Designing a minibinder against a Paenibacillus DUF3006 protein

The target is a DUF3006 domain-containing protein from Paenibacillus, possibly a single domain of it: MKGIVDRIEGKYYVIEIAGVMTDVPRSQVAAGVKAGHAVEQQKGIWVTDAAATKERESRIKRLMKDVWAD

The starting binder has 83 residues: SKWKKLKEQVERKKPIIDELDELATGSHKPQVEALRKQLAEIDELVSEKFAAGDTDEKDIKRVRRLYKAFLRDLTKLKKRMLN

Predicted starting complex, target first:
């Protein structure tokens, strides 16, 4: 199961899964997972998908270069 | 021709807004929609003034101010999405 971390609120990570915002207890999230990370659930634990996260960050960064390319 | 330059700038931003919408999570979706509305309002003004042959520097200055505000808000959203 795949998702994107929207934000971290106290005891919960708020993860968007298939367009639905889901509160996930911190105990079900691996260390190092941060807001903006693409994540995948592996044996009940949400883990950062490093490749997908890097791709997402690169797309966002590239968009900002295009904003100022005027 | 100043309106033509602004129109070209606006057109280049439309696909950027579309891609931000794809990338935005639920908490950022309203901000993307606000940006889309801002850009659409600027687009309408630029198109109207260009069609009218408007050369009034006050009109150009006003619309450029709106465009700069749009660019500022776009930059703020990108920073939030990377945090």
């Amino acid at each position: 199961m795949k998702g994107i971390v929207d934000r971290i609120e106290g005891k919960y990570y708020v993860i968007e899964i298939a367009g639905v915002m889901t509160d996930v207890p911190r105990s079900q999230v691996a260390a190092g997972v941060k807001a903006g990370h693409a994540v995948e659930q592996q044996k009940g634990i949400w883990v950062t998908d490093a490749a997908a996260t890097k791709e997402r960050e690169s797309r966002i960064k590239r968009l900002m270069k295009d904003v100022w390319a005027d | 021709s100043k309106w033509k330059k602004l129109k070209e700038q606006v057109e280049r931003k439309k696909p950027i807004i579309d891609e931000l919408d794809e990338l935005a999570t639920g908490s950022h979706k309203p901000q993307v929609e606000a940006l889309r509305k801002q850009l659409a309002e600027i687009d309408e003004l630029v198109s109207e003034k260009f069609a009218a042959g408007d050369t009034d520097e006050k009109d150009i200055k006003r619309v450029r101010r709106l465009y700069k505000a749009f660019l500022r808000d776009l930059t703020k959203l990108k920073k939030r999405m990377l945090n």

The site centers on a target helix bearing hydrophobic Ile60, Leu63, Met64, Val67 and Trp68, flanked by charged Arg56, Arg59 and Asp70. A nearby strand contributes Ile4 and Asp6.

All structures here are modelled, and their binding effects are computed, not measured. Each round alters the baseline, the best design so far, and its substitutions carry forward only if they improve on it. Substituted residues are always the binder's.

Q: What happens with valine in place of both Leu23, which lies against target Arg59 and hydrogen-bonds to Arg56 through its backbone, and Leu71, which touches target Trp68?

A: The pair is predicted to weaken binding. No reliable arrangement of the complex emerges, so contacts cannot tell us why.

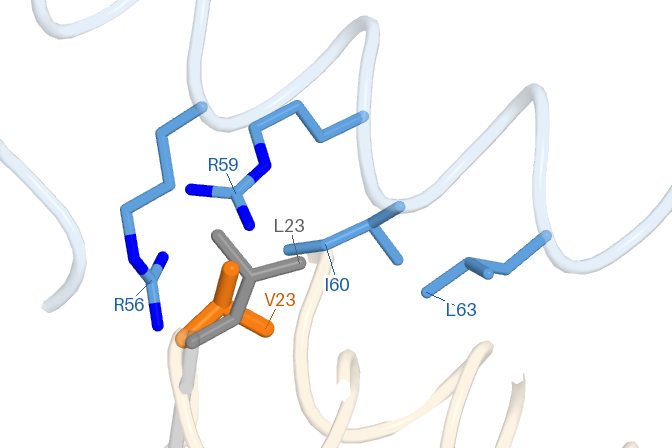
Valine (orange) in place of binder Leu23 (gray), with target Arg56, Arg59, Ile60 and Leu63 in blue. In every panel, a dashed line is a polar contact in that particular model; the text counts only contacts that most of the models share.

Q: How about alanine in place of Leu23, with leucine in place of Thr25, which touches target Ile4 and hydrogen-bonds to Asp6?

A: The calculation disfavors this, again without placing the binder reliably. Leucine lacks threonine's hydrogen-bonding hydroxyl, but either substitution could be responsible.

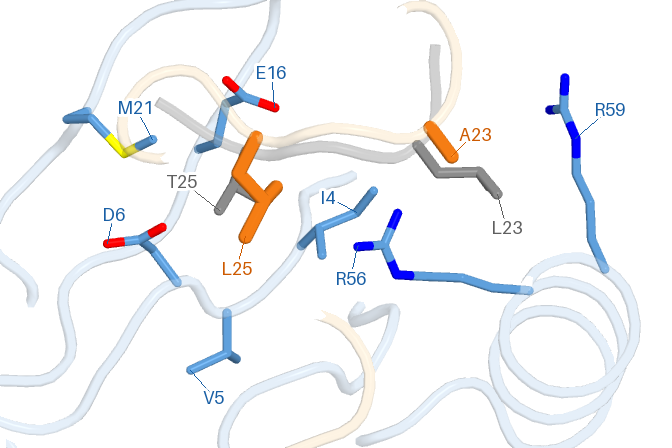
Alanine and leucine in place of Leu23 and Thr25, near target Ile4, Asp6, Arg56 and Arg59.

Q: Glu19 forms a salt bridge with target Arg59 and touches Leu63, while Thr75 meets target Met64. What of methionine in place of Glu19 and leucine in place of Thr75?

A: They are predicted to be tolerated, and the baseline stays. The salt bridge disappears, and Leu75 meets target Val67 and Trp68 as binder Leu71 loses Trp68. Gains and losses may cancel.

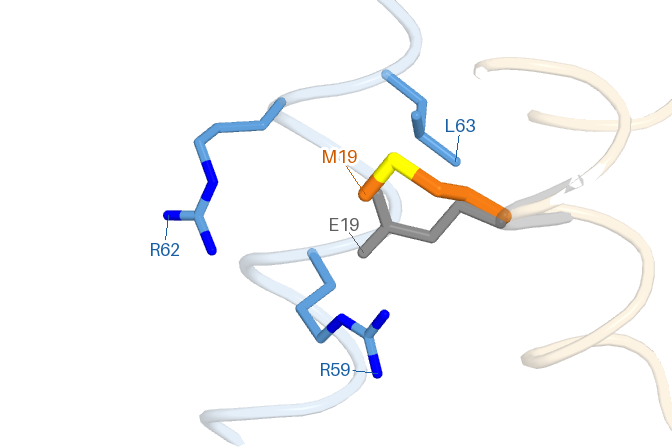
Methionine in place of Glu19, near target Arg59, Arg62 and Leu63.

Q: Suppose we put aspartate in place of Gly26, which grazes target Asp6, Glu16 and Met21, and valine in place of Thr75, beside target Met64?

A: This is expected to be a stronger binder and becomes the baseline. Asp26 rests on target Met21, its backbone hydrogen-bonding to Asp6, and Val75 keeps the Met64 contact. Either the added contact or trading threonine's hydroxyl for a methyl beside methionine could help.

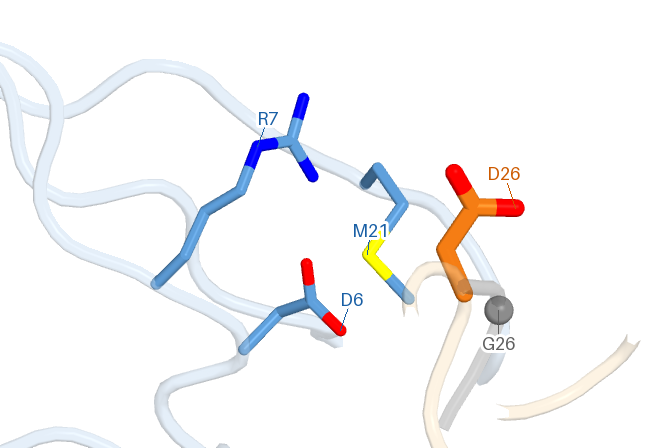
Aspartate in place of Gly26, near target Asp6, Arg7 and Met21.

Q: Leu23 now also touches target Ile60, Leu71 meets target Val67 and Trp68, and Lys68 has no lasting partner. What follows from glutamine in place of both leucines and glutamate in place of Lys68?

A: The set is predicted to be severely damaging. There is no dependable complex to inspect, though making both hydrophobic contacts polar is a plausible cause.

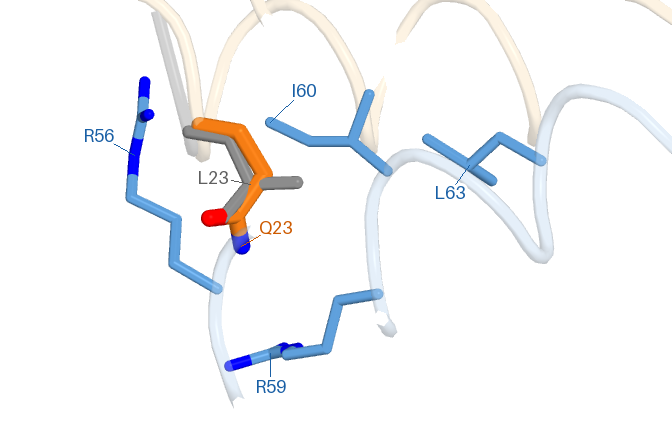
Glutamine in place of Leu23, near target Arg56, Arg59 and Ile60.

Q: What about glutamine in place of Arg12, which now just brushes target Asp70, and alanine in place of Val75, against target Met64?

A: A weaker binder is expected. Gln12 finds no steady partner, Ala75 hardly reaches Met64, and binder Lys78 loses target Ile60. Alanine may be too small here, though its effect is not isolated.

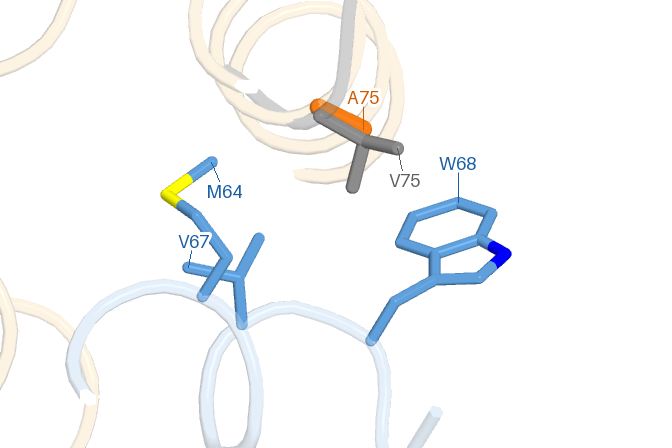
Alanine in place of Val75, near target Met64, Val67 and Trp68.

Q: Take lysine in place of Arg12, near target Asp70, with phenylalanine in place of Leu23 and isoleucine in place of Met81, both touching target Ile60. What results?

A: The calculation strongly disfavors the combination. Crowding around Ile60 is conceivable, but the modelled complex is too uncertain to show it.

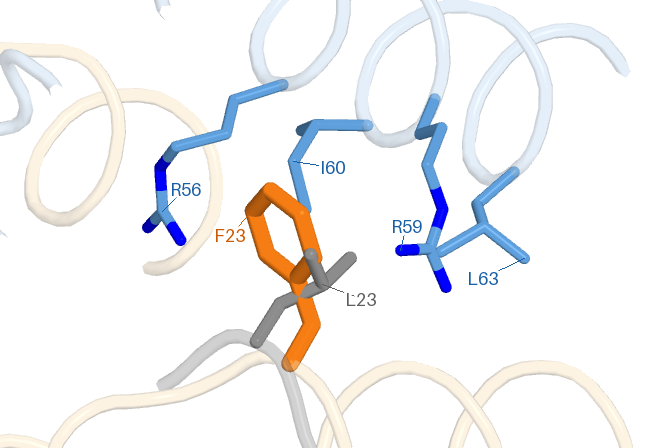
Phenylalanine in place of Leu23, near target Arg59, Ile60 and Leu63.

Q: Lys78 lies across target Ile60 and Met64. What does alanine in its place do?

A: It is predicted to strengthen binding and is kept. Ala78 retains Met64, while binder Lys13, Ile16 and Val75 gain contacts with target Val67. Removing a long, charged side chain probably lets the helices settle better against this hydrophobic surface.

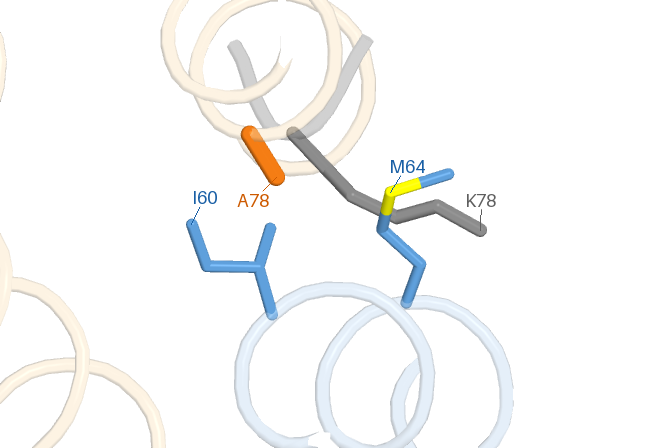
Alanine in place of Lys78, near target Ile60 and Met64.

Q: And serine in place of Leu23, beside target Arg56 and Arg59, with arginine in place of Thr25, which contacts target Ile4, Asp6 and Glu16?

A: Predicted binding is about unchanged, so neither is kept. Ser23 preserves the backbone bond to Arg56, and Arg25 reaches target Ala35 and Gly36. That gain may be offset by Arg25 approaching the positive Arg56 and by lost salt bridges to Arg59.

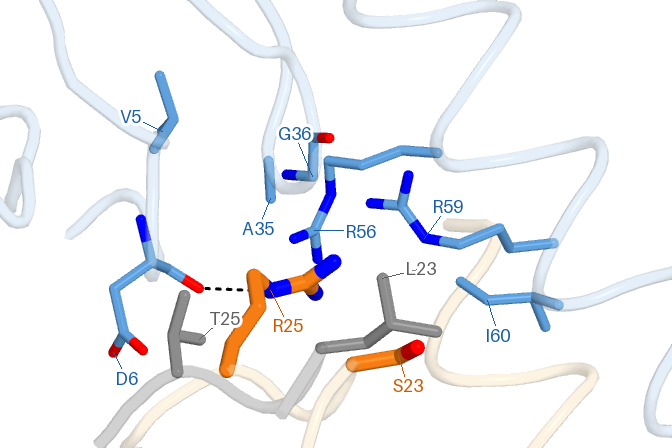
Serine and arginine in place of Leu23 and Thr25, near target Asp6, Ala35, Gly36 and Arg56.

Q: Asp26 touches target Met21, Lys68 remains unpartnered, and Arg72 skims target Trp68. What comes of leucine in place of Asp26 and Arg72, plus phenylalanine in place of Lys68?

A: Together they are predicted to be advantageous and join the baseline. Leu26 sits against Met21 with a backbone hydrogen bond to target Glu16, and Leu72 meets Trp68, while Phe68 makes no consistent contact. Nonpolar side chains likely suit methionine and tryptophan.

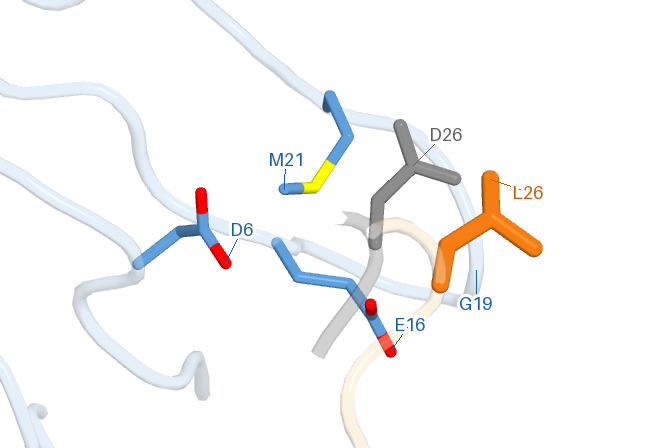
Leucine in place of Asp26, near target Asp6, Glu16 and Met21.

Q: Glu22 pairs with target Arg59, Leu71 touches target Val67 and Trp68, and Met81 meets target Ile60. What about arginine in place of Glu22, lysine in place of Leu71 and phenylalanine in place of Met81?

A: The calculation favors the set, which carries forward. Lys71 keeps leucine's contacts and adds a salt bridge to target Asp70, while Phe81 rests on Ile60. These may outweigh placing Arg22 near the similarly charged Arg59.

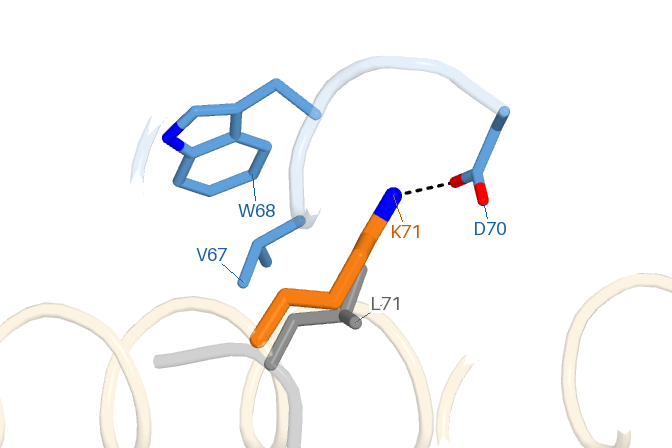
Lysine in place of Leu71, near target Val67, Trp68 and Asp70.

Q: What if we put valine in place of Leu23, against target Arg59 and Ile60, and phenylalanine in place of Leu26, against target Met21?

A: Binding is predicted to weaken. Val23 keeps its partners, but Phe26 loses Met21, and binder Ile16 and Phe81 lose target Leu63 and Ile60, respectively. The new shapes may disturb the wider fit.

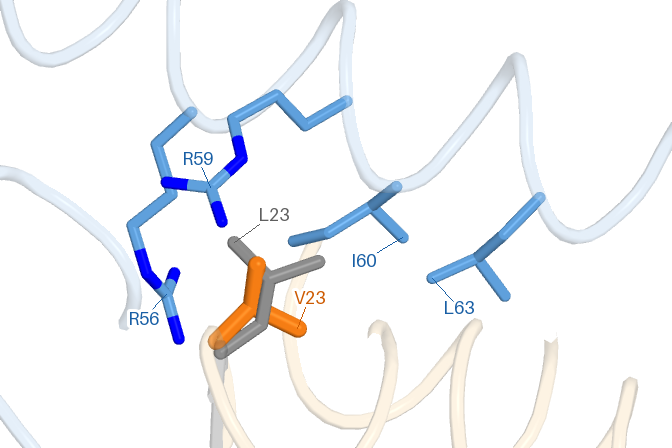
Valine in place of Leu23, near target Arg56, Arg59 and Ile60.

Q: Phe81 rests on target Ile60. How does leucine fare in its place?

A: It is predicted to be tolerated, and Phe81 stays. Leu81 only brushes target Gly36, Arg56 and Ile60, suggesting that the ring is not essential.

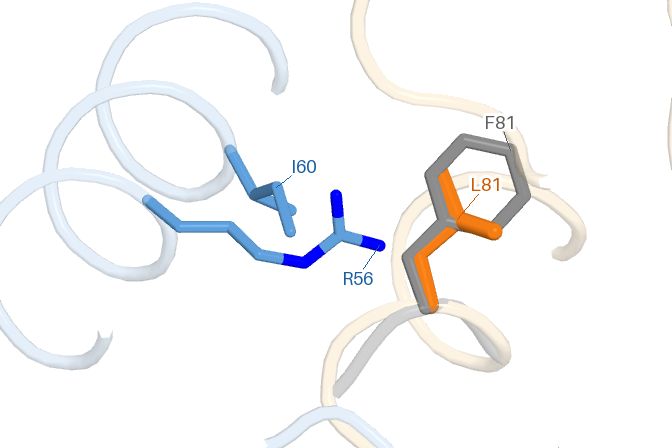
Leucine in place of Phe81, near target Arg56 and Ile60.

Q: Lys13 bonds to target Asp70 and the Val67 backbone, Leu23 touches target Arg59 and Ile60, and Leu74 meets Val67. What of proline in place of Lys13, isoleucine in place of Leu23 and alanine in place of Leu74?

A: A much weaker binder is expected. The binder shifts: Pro13 loses lysine's polar bonds, Ile23 leaves Arg59, and Ala74 trades Val67 for target Trp68. Proline may also distort the helix, though the blame cannot be apportioned.

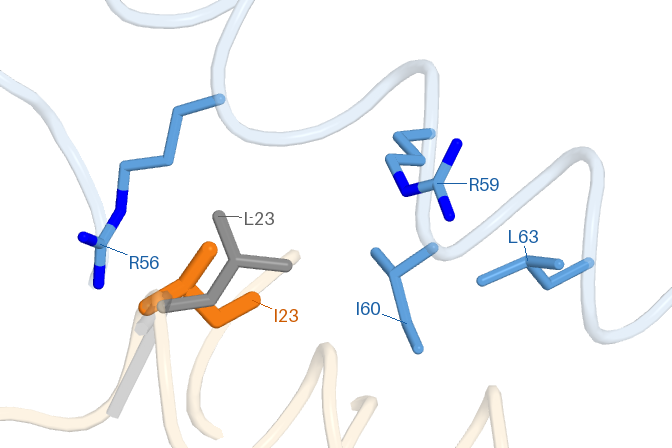
Isoleucine in place of Leu23, near target Arg56, Arg59 and Ile60.

Q: How about methionine in place of Phe68, which by now touches target Trp68, and glycine in place of Ala78, against target Met64?

A: This is predicted to be damaging. Met68 keeps the tryptophan contact, but Gly78 scarcely reaches Met64. Glycine may cost both packing and helix stability.

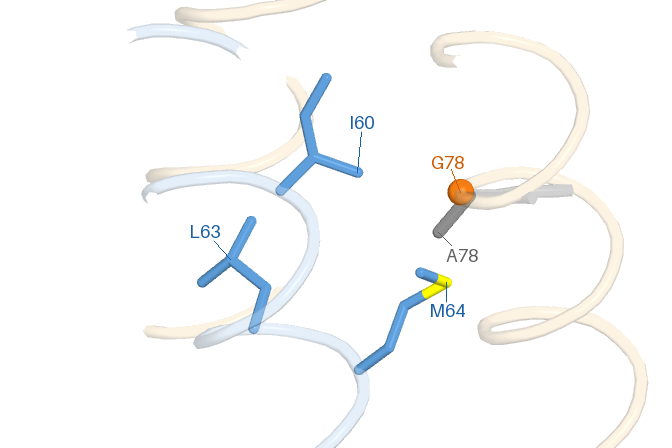
Glycine in place of Ala78, near target Ile60, Leu63 and Met64.

Q: Leu20 touches target Leu63, Leu23 meets target Arg59 and Ile60, and Lys79 meets target Met64. What happens with phenylalanine in place of Leu20 and Leu23, and arginine in place of Lys79?

A: The calculation disfavors them. Both rings reach more target residues and Arg79 keeps Met64, but binder Ile16 loses Leu63 and binder Val75 loses Met64. The added bulk may displace existing packing.

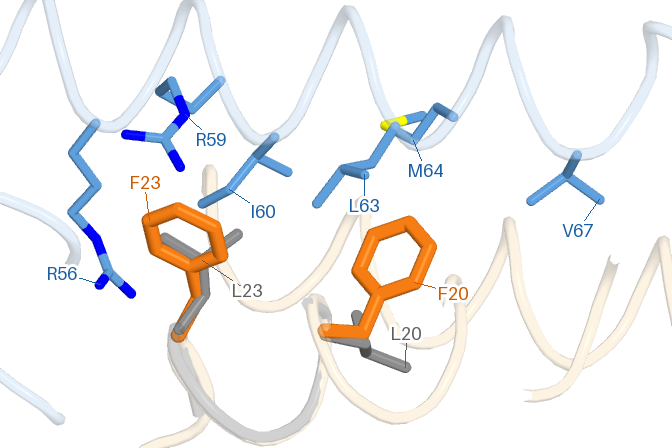
Phenylalanine in place of Leu20 and Leu23, near target Ile60, Leu63, Met64 and Val67.

The best design comes from round eleven and carries Arg22, Leu26, Phe68, Lys71, Leu72, Val75, Ala78 and Phe81. Its interface is modelled with confidence, and it is predicted to bind far more strongly than the start: SKWKKLKEQVERKKPIIDELDRLATLSHKPQVEALRKQLAEIDELVSEKFAAGDTDEKDIKRVRRLYFAFKLDLVKLAKRFLN

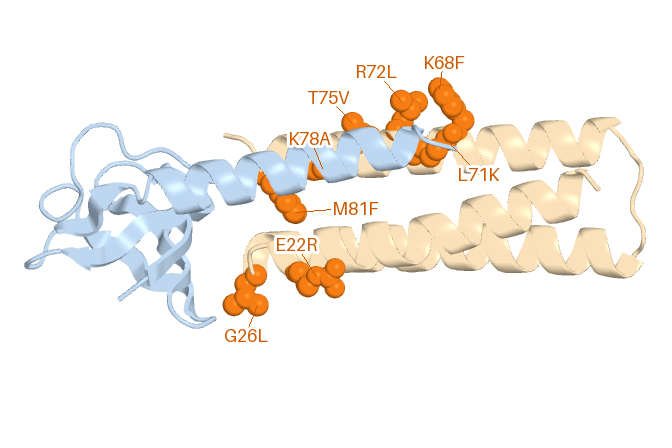
The final complex, with the target pale blue, the binder pale orange and substituted side chains as orange spheres.

So what does this target want? The predictions favor hydrophobic cover for its helix, from binder Ile16, Leu20, Leu72, Leu74 and Val75, with phenylalanine or leucine at 81. The clearest single preference is alanine over lysine at 78. At the edges, the favored design has binder Lys13 and Lys71 pairing with target Asp70, Glu19 with target Arg59, Thr25 bonding to target Asp6, and Leu26 against target Met21.

The predictions discourage proline at binder position 13, glycine at 78, alanine at 75 and aromatic bulk at 20, 23 or 26, although each came with other substitutions. Leucine is the safest choice at 23: it is never replaced alone, but every design that replaces it is disfavored, except the one pairing serine there with Arg25.